# Side-chain edits in a minibinder against DNA protection during starvation protein

The target is the bacterial DNA protection during starvation protein.

Target sequence: MHPTRNDLPQDTRAAIVKLLNERLADAIDLQLQAKQAHWNVRGPHFISLHELFDKVSEEVTGFIDVIAERASALGGVAEGTLAAVSSRTTLPAYSLTISDGRDHVDALSKAIAAFGKQARAAIDQADSAGDANTADLFTQVSREVDKQLWFVEAHLEAKR

Starting binder sequence: RSLEEIEDEMEALEYELLEVVFELGEAAVALETAGGERRRALLRRIEYLKAEMWAIVGRMSEAYEEYMRVLHQ

A model of the two together, with the target as the first chain:
Amino acid sequence: MHPTRNDLPQDTRAAIVKLLNERLADAIDLQLQAKQAHWNVRGPHFISLHELFDKVSEEVTGFIDVIAERASALGGVAEGTLAAVSSRTTLPAYSLTISDGRDHVDALSKAIAAFGKQARAAIDQADSAGDANTADLFTQVSREVDKQLWFVEAHLEAKR
Amino acid sequence: RSLEEIEDEMEALEYELLEVVFELGEAAVALETAGGERRRALLRRIEYLKAEMWAIVGRMSEAYEEYMRVLHQ
């Protein structure tokens, strides 16, 4: 850990940096899965889904940045390399063989929901570790993730 | 507004979004065989529909934020 004048105890900062790096790996994986959906979507709803999936990727890039920057602010290293992400992500694997828009919505919504579950749990984990500001960070991320999940699921209204 | 009223608006916005998404799909299919003036008209319609889609998404975001404020009172 890098030296800092941050008044949180070192043990707290170390635990929170570990949590942040676990969620950073999830967020980076989610961003790539949104791009995967964006690049490969086909079908009659291509135009709308192509736009929607790229917007999801943009929002998730925002989550990546706030998580990574909090880790650095606490004296940690943001660990966003491909190897770190691959070894840590909790998201389900994204199939490389889907093309239909409804299948992409299904796959991406599962990934968003998995990340959302982890982000929601991170609120309580950060609060229990004694870092209310990181709990607030994950509260904001969790709220945005719920909204993005709603947009993705509503876009096709899956049953059409 | 009550949570129920906001939920009703959110549901209505979902149906508005779906309608625009469907119209975008219809325009995209029509574009496959369109040329000349009809093609240009379809491209303008697609741009209009994309703008409507994002306006509806913006209204959905606003309704969600209101819902969260009322829920946490």

All structures and binding effects described here are computed, not measured.

## Binder helix 2 opposite target Ser48 and Glu51

Round 1 applies M53Q to the starting design, the initial reference. Binder Met53, on helix 2, rests against target Ser48 and Glu51. The variant is predicted to perform far worse than the reference. It cannot be placed reliably on the target, so its contacts are unknown. Possibly the interface, as it stands, depends on the nonpolar packing of methionine.

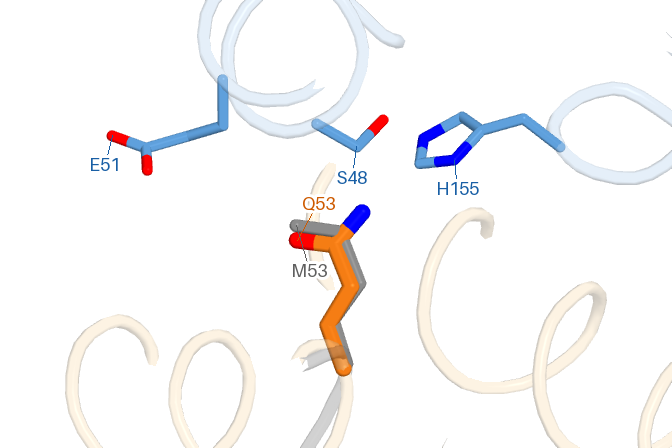
M53Q overlaid on the reference pose, with the old side chain in gray, the new one in orange and target Ser48, Glu51 and His155 in blue. Here and below, any dashes link polar atoms that lie close in one sampled model; the description keeps to bonds found in a majority of the models.

Round 2 tests K50N/W54H. Binder Lys50 touches target Ile47 and forms a salt bridge with Glu51, while binder Trp54 hydrogen-bonds to that glutamate and lies against target Leu52 and Lys55. Following these edits, the modelled complex shows severely impaired binding. No dependable pose emerges. The shorter side chains may leave this target helix poorly covered, though their effects cannot be separated.

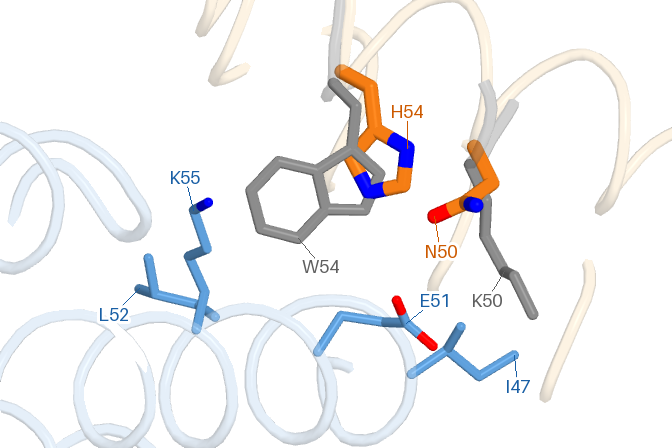
K50N/W54H overlaid on the reference pose, with target Ile47, Glu51, Leu52 and Lys55.

## The flanks of the interface

Round 3 makes L18Q on helix 1, where binder Leu18 only grazes target Glu157. The variant is expected to gain affinity and becomes the reference. Gln18 hydrogen-bonds to the backbone of target Ala154 and settles against Glu157. The amide probably helps by engaging a main-chain polar group, which a leucine side chain cannot do.

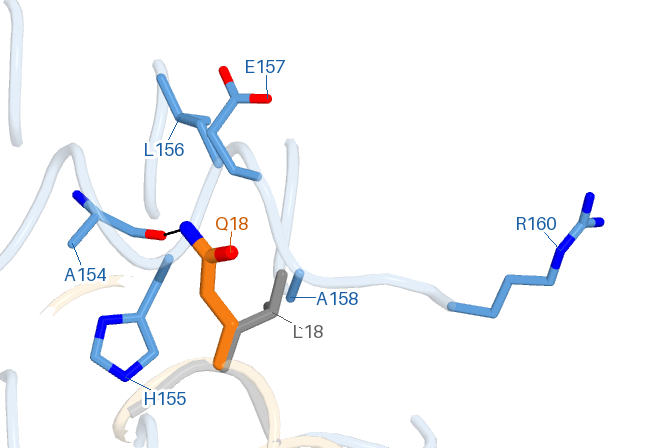
L18Q beside target Ala154, His155, Glu157 and Ala158.

Round 4 tests E19Q/I46Y. Binder Glu19 has no persistent target contact, and binder Ile46, on helix 2, meets target Ile47. Carrying both edits, the binder forms a weaker predicted interaction than the reference. Tyr46 still meets target Ile47, and new packing appears there and at Pro44, but binder Lys50 loses its salt bridge to target Glu51. The bulky ring may shift the helices, although it is not tested alone here.

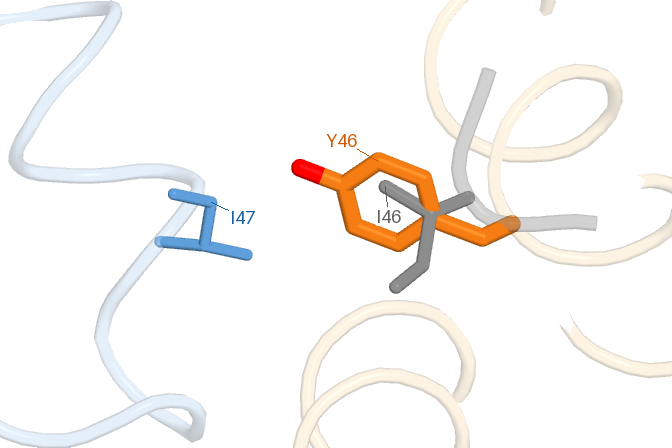
I46Y beside target Ile47.

Round 5 combines Q18M/Y64F. Binder Gln18 bonds to the target backbone at Ala154; binder Tyr64, on helix 2, does so at Arg143 and leans on target Lys147 and Trp150. In the prediction, the variant performs on par with the reference, which is retained. Both hydrogen bonds disappear. Met18 lies against target Ala154, His155 and Ala158, and Phe64 against target Asp146, Lys147 and Trp150. Packing may compensate for the bonds, or one edit may offset the other.

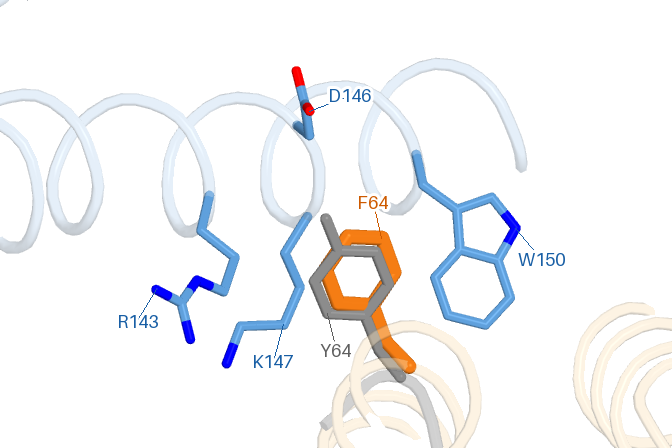
Y64F among target Arg143, Asp146, Lys147 and Trp150.

Round 6 tests K50F/Y64F, replacing the binder lysine paired with target Glu51 and the tyrosine bonded to target Arg143. The complex shows improved computed binding, and both edits enter the reference. Phe50 covers target Ile47, Ser48 and Glu51, Phe64 packs as in round 5, and helix 1 gains contacts with target Pro44. Broader nonpolar contact plausibly outweighs the lost polar bonds, including that from binder Trp54 to target Glu51, but neither edit can be credited alone.

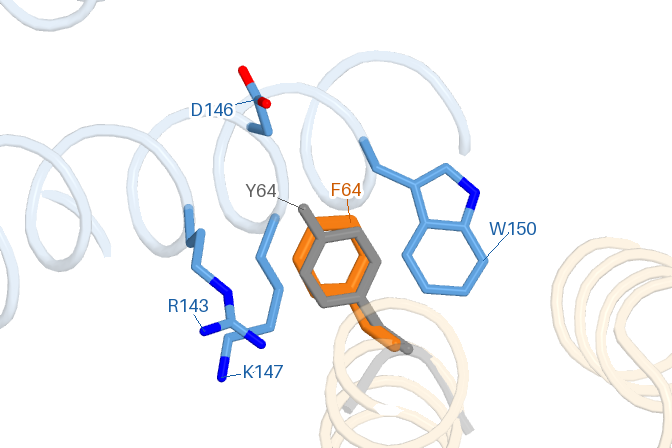
The Y64F edit of K50F/Y64F, with target Arg143, Asp146, Lys147 and Trp150.

## Binder helix 1 opposite target Trp150 and Pro44

Round 7 introduces E14K/F22G. Binder Glu14 rests on target Trp150 and hydrogen-bonds to it, while binder Phe22 just brushes target Lys159. The variant is predicted to lose much of its affinity. Lys14 touches target Ala154 instead, Gly22 makes only marginal contact, and binder Ala28 parts from target Pro44 and Ile47. Losing the tryptophan contact may unseat helix 1 in this design, and glycine may also destabilize the helix.

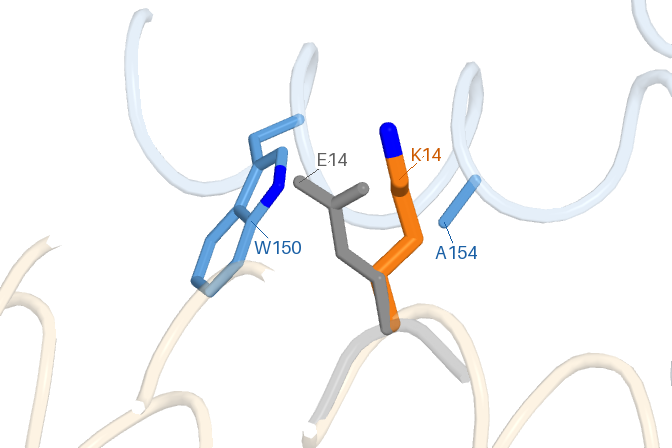
E14K beside target Trp150 and Ala154.

Round 8 makes A28V at a binder alanine that sits against target Pro44 and Ile47. With this edit, the modelled interaction is far weaker than that of the reference. Val28 keeps both partners, while binder Glu32 leaves target Pro44. These small changes hardly explain the size of the loss; branched valine may fit the space or the helix less well.

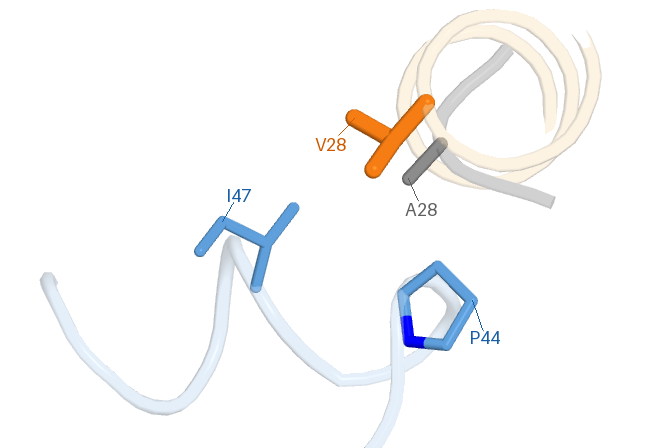
A28V beside target Pro44 and Ile47.

Round 9 tests E14A, trimming the binder glutamate that bonds to target Trp150. The variant is computed to perform far worse than the reference. Ala14 scarcely reaches target Ala154, and binder Ala28 and Val29 lose their contacts with the target loop at Pro44 and His45. This suggests that, in the current reference, the Trp150 contact helps position the whole of helix 1.

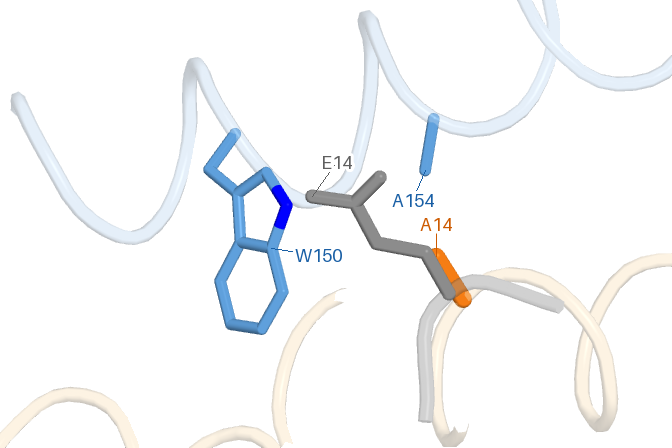
E14A beside target Trp150 and Ala154.

## The central face and the patch around target Lys147

Round 10 applies M53Q to the reference carrying L18Q/K50F/Y64F, in which binder Met53 touches only target Ser48. Following the edit, the complex shows improved predicted binding, and Gln53 is carried forward. It stays against target Ser48 and hydrogen-bonds to both the Ser48 backbone and His155, bridging two target helices. The same edit was strongly unfavorable in round 1, so the intervening edits probably seat the binder where the amide can find its partners.

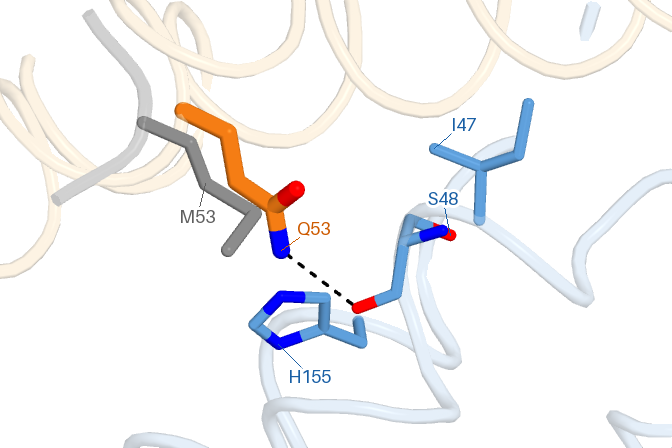
M53Q among target Ile47, Ser48 and His155.

Round 11 makes F50P, where binder Phe50 now lies on target Ile47 and Glu51. The variant is expected to keep about the same affinity, and the reference stands. Pro50 makes only glancing contact with target Ile47, but binder Leu24 and Val29 pick up target Ile47 and Pro44, respectively. This packing may make up for the ring, although the contacts do not explain why a helix-breaking residue is tolerated.

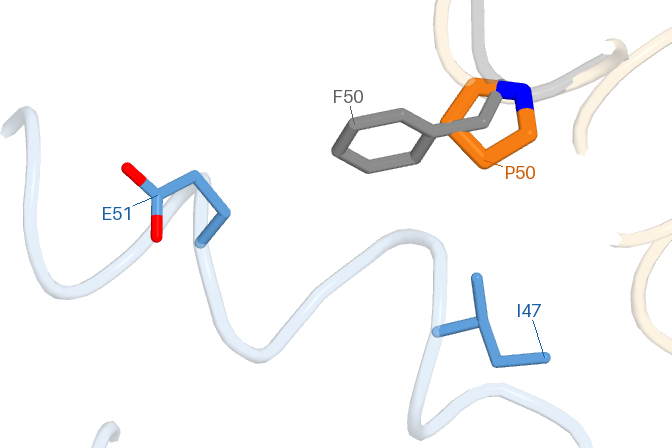
F50P beside target Ile47 and Glu51.

Round 12 tests Q53R at the binder glutamine linking target Ser48 and His155. Carrying arginine, the binder forms a far weaker predicted interaction than the reference. Its placement on the target is uncertain. Arginine is longer and charged, and its side chain cannot accept a hydrogen bond, so it probably fits poorly where the amide sat.

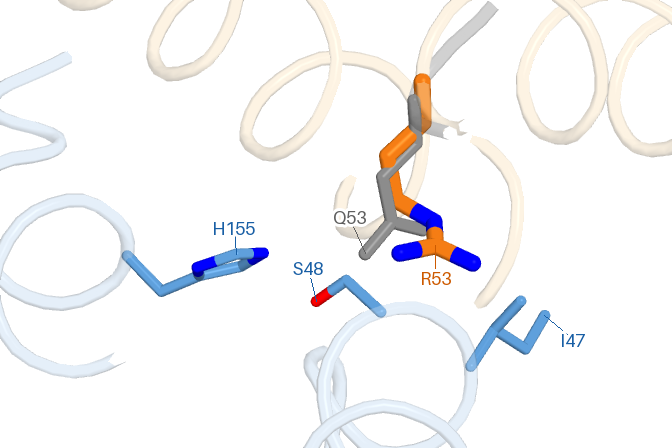
Q53R overlaid on the reference pose, with target Ile47, Ser48 and His155.

Round 13 introduces F64I. Binder Phe64 nestles among target Arg143, Asp146, Lys147 and Trp150. The variant is predicted to perform far worse than the reference, and no trustworthy contacts can be assigned. Tyrosine and phenylalanine both occupy this patch, which suggests that it needs the reach and flat face of a ring as well as hydrophobicity.

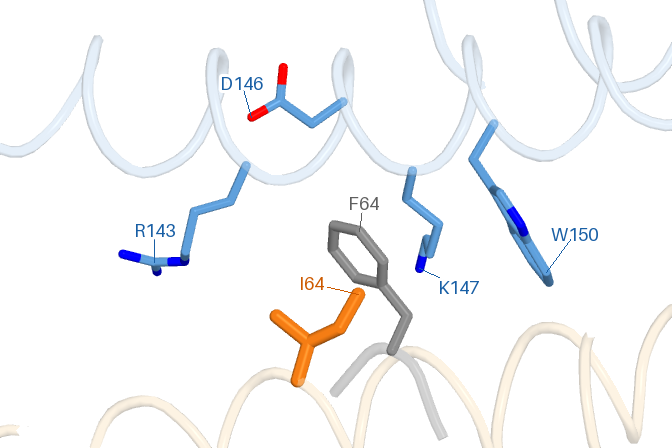
F64I with target Arg143, Asp146, Lys147 and Trp150.

Round 14 combines V21I/E65R. Binder Val21, on helix 1, contacts target Ser48 and His155; binder Glu65, on helix 2, forms a salt bridge with target Lys147 close to the like-charged target Glu144. Modelled binding is sharply impaired, and the complex has no well-defined pose. Isoleucine may crowd the center, or arginine may repel target Lys147; the paired edits leave the cause open.

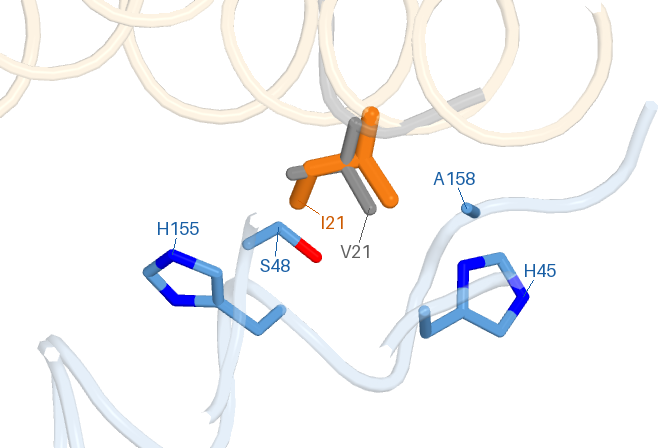
V21I overlaid on the reference pose, with target His45, Ser48, His155 and Ala158.

## The rim near target Arg160, Ile47 and Trp150

Round 15 makes F22Q, where binder Phe22 now leans on target Arg160. Predicted affinity stays about level, and the reference is unchanged. Gln22 has no lasting contact with the target, implying that packing against this terminal, probably mobile arginine contributes little.

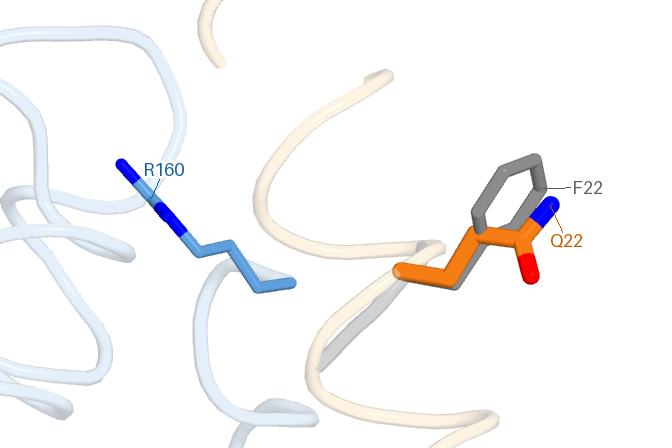
F22Q with target Arg160.

Round 16 tests E23D at a helix 1 glutamate that does not consistently touch the target. The binder forms a computed interaction that roughly matches that of the reference, and the edit is not kept. Asp23 likewise finds no partner, so shortening the side chain while preserving its charge probably leaves the interface undisturbed.

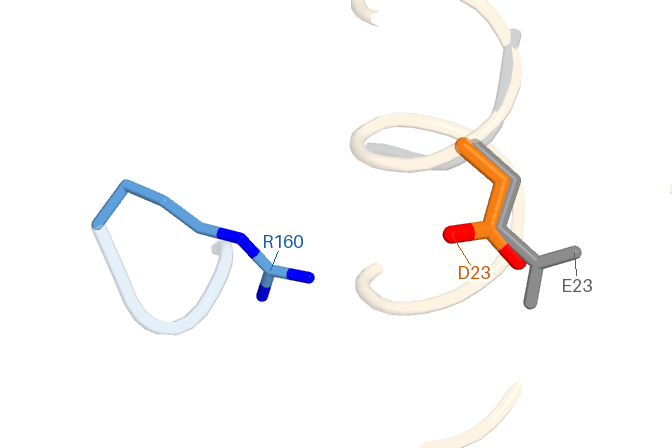
E23D with target Arg160.

Round 17 applies I46Y alone to the binder isoleucine that meets target Ile47. In the model, the variant performs far worse than the reference. Tyr46 retains that contact, but helix 1 rearranges: binder Glu14 loses its packing against target Trp150, binder Gln18 its bond to target Ala154, and binder Val21 its contact with target Ser48. As in round 4, the larger side chain seems to displace the binder at a cost elsewhere.

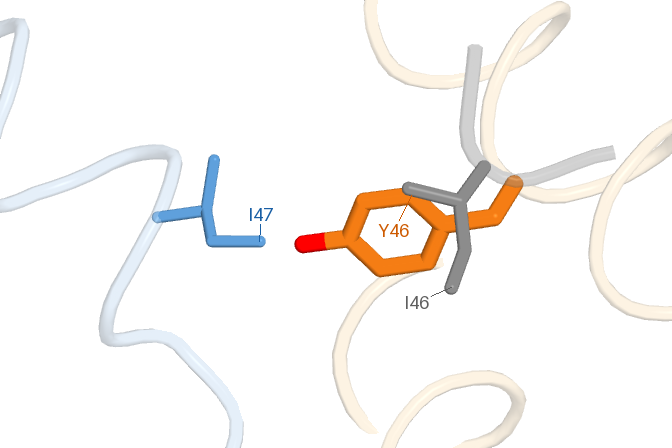
The single edit I46Y beside target Ile47.

Round 18 tests E14K/F22Q, replacing the binder residues that engage target Trp150 and Arg160, respectively. The complex shows essentially unchanged predicted binding, and the reference is retained. Lys14 moves to target Ala154, and Gln22 has no regular partner. In contrast to rounds 7 and 9, losing the Trp150 bond costs little, perhaps because binder Gln53 now steadies the interface. The absence of the glycine used in round 7 may also matter.

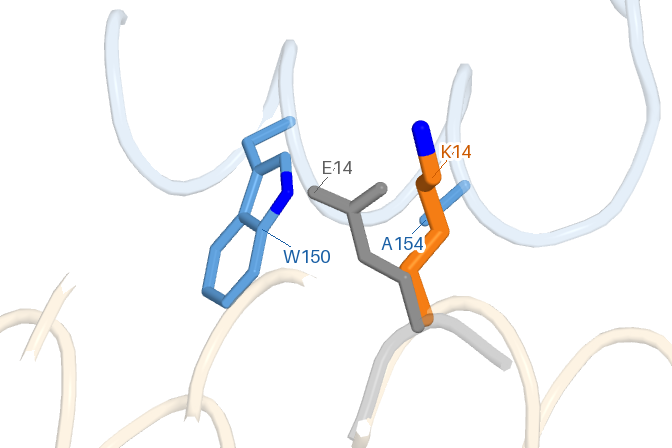
The E14K edit of E14K/F22Q, with target Trp150 and Ala154.

Round 19 makes E14Q, removing the charge from the binder side chain bonded to target Trp150. The variant is expected to keep roughly the affinity of the reference and does not replace it. Gln14 preserves the hydrogen bond and touches target Ala154, while at target Arg143 a bond from binder His72 appears as packing by binder Phe64 and Met68 is lost. A negative charge at position 14 appears unnecessary in this background.

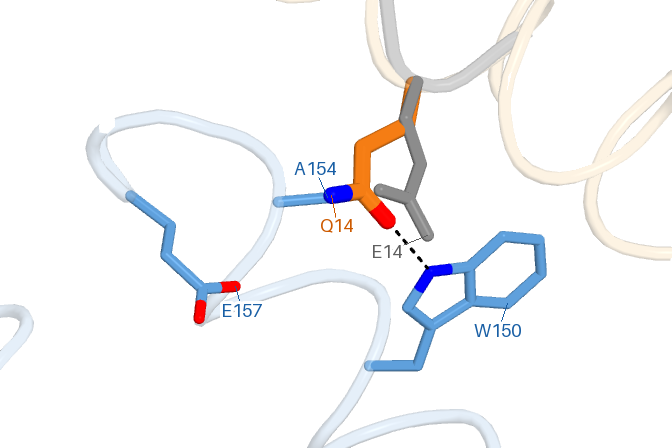
E14Q among target Trp150, Ala154 and Glu157.

## The interface as a whole

The best design is the reference from round 10, which carries L18Q/K50F/M53Q/Y64F. It has a confidently modelled interface and ranks far above the starting design in predicted binding.

Final binder sequence: RSLEEIEDEMEALEYELQEVVFELGEAAVALETAGGERRRALLRRIEYLFAEQWAIVGRMSEAFEEYMRVLHQ

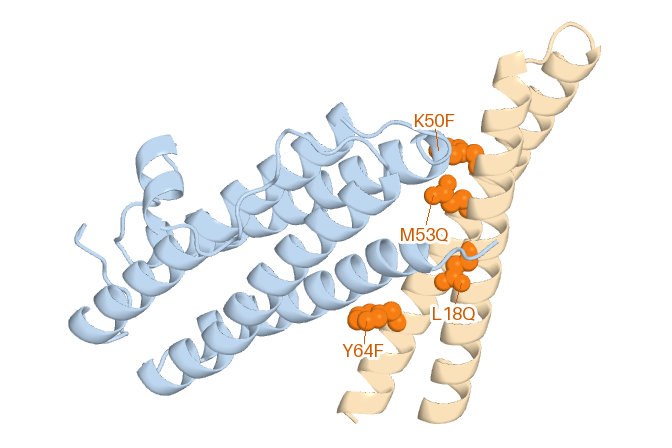
The final complex, with the target in pale blue, the binder in pale orange and side chains that differ from the start as orange spheres.

The predictions favor a binder that combines well-placed neutral amides with nonpolar packing. Glutamine at binder position 18 reaches the backbone of target Ala154. Glutamine at binder position 53 links target Ser48 and His155, but is favored only in the background containing the other retained edits. Binder position 64 calls for an aromatic ring against target Lys147 and Trp150. Phenylalanine suits binder position 50, although its ring appears dispensable once Gln53 is present.

Further packing comes from binder Trp54 against target Glu51, Leu52 and Lys55, and from binder Met10, Leu17, Val21, Val57 and Met60 over target Trp150, Phe151 and His155. Binder Ser61 and Glu65 make polar contacts with target Lys147. None of these is varied alone, so the case for keeping them rests mainly on the modelled structure. Binder position 14 is safest as glutamate or glutamine, either of which can bond to target Trp150, while positions 22 and 23 tolerate glutamine and aspartate, respectively.

The predictions disfavor extra bulk near target Pro44 and Ile47, as in A28V and I46Y, along with arginine at binder position 53 and isoleucine at 64. They also weigh against K50N/W54H and V21I/E65R as pairs, and against E14A and E14K/F22G in a binder that still carries Met53. Because the same edit can fare differently as its neighbors change, each preference is best reassessed in the design that will carry it.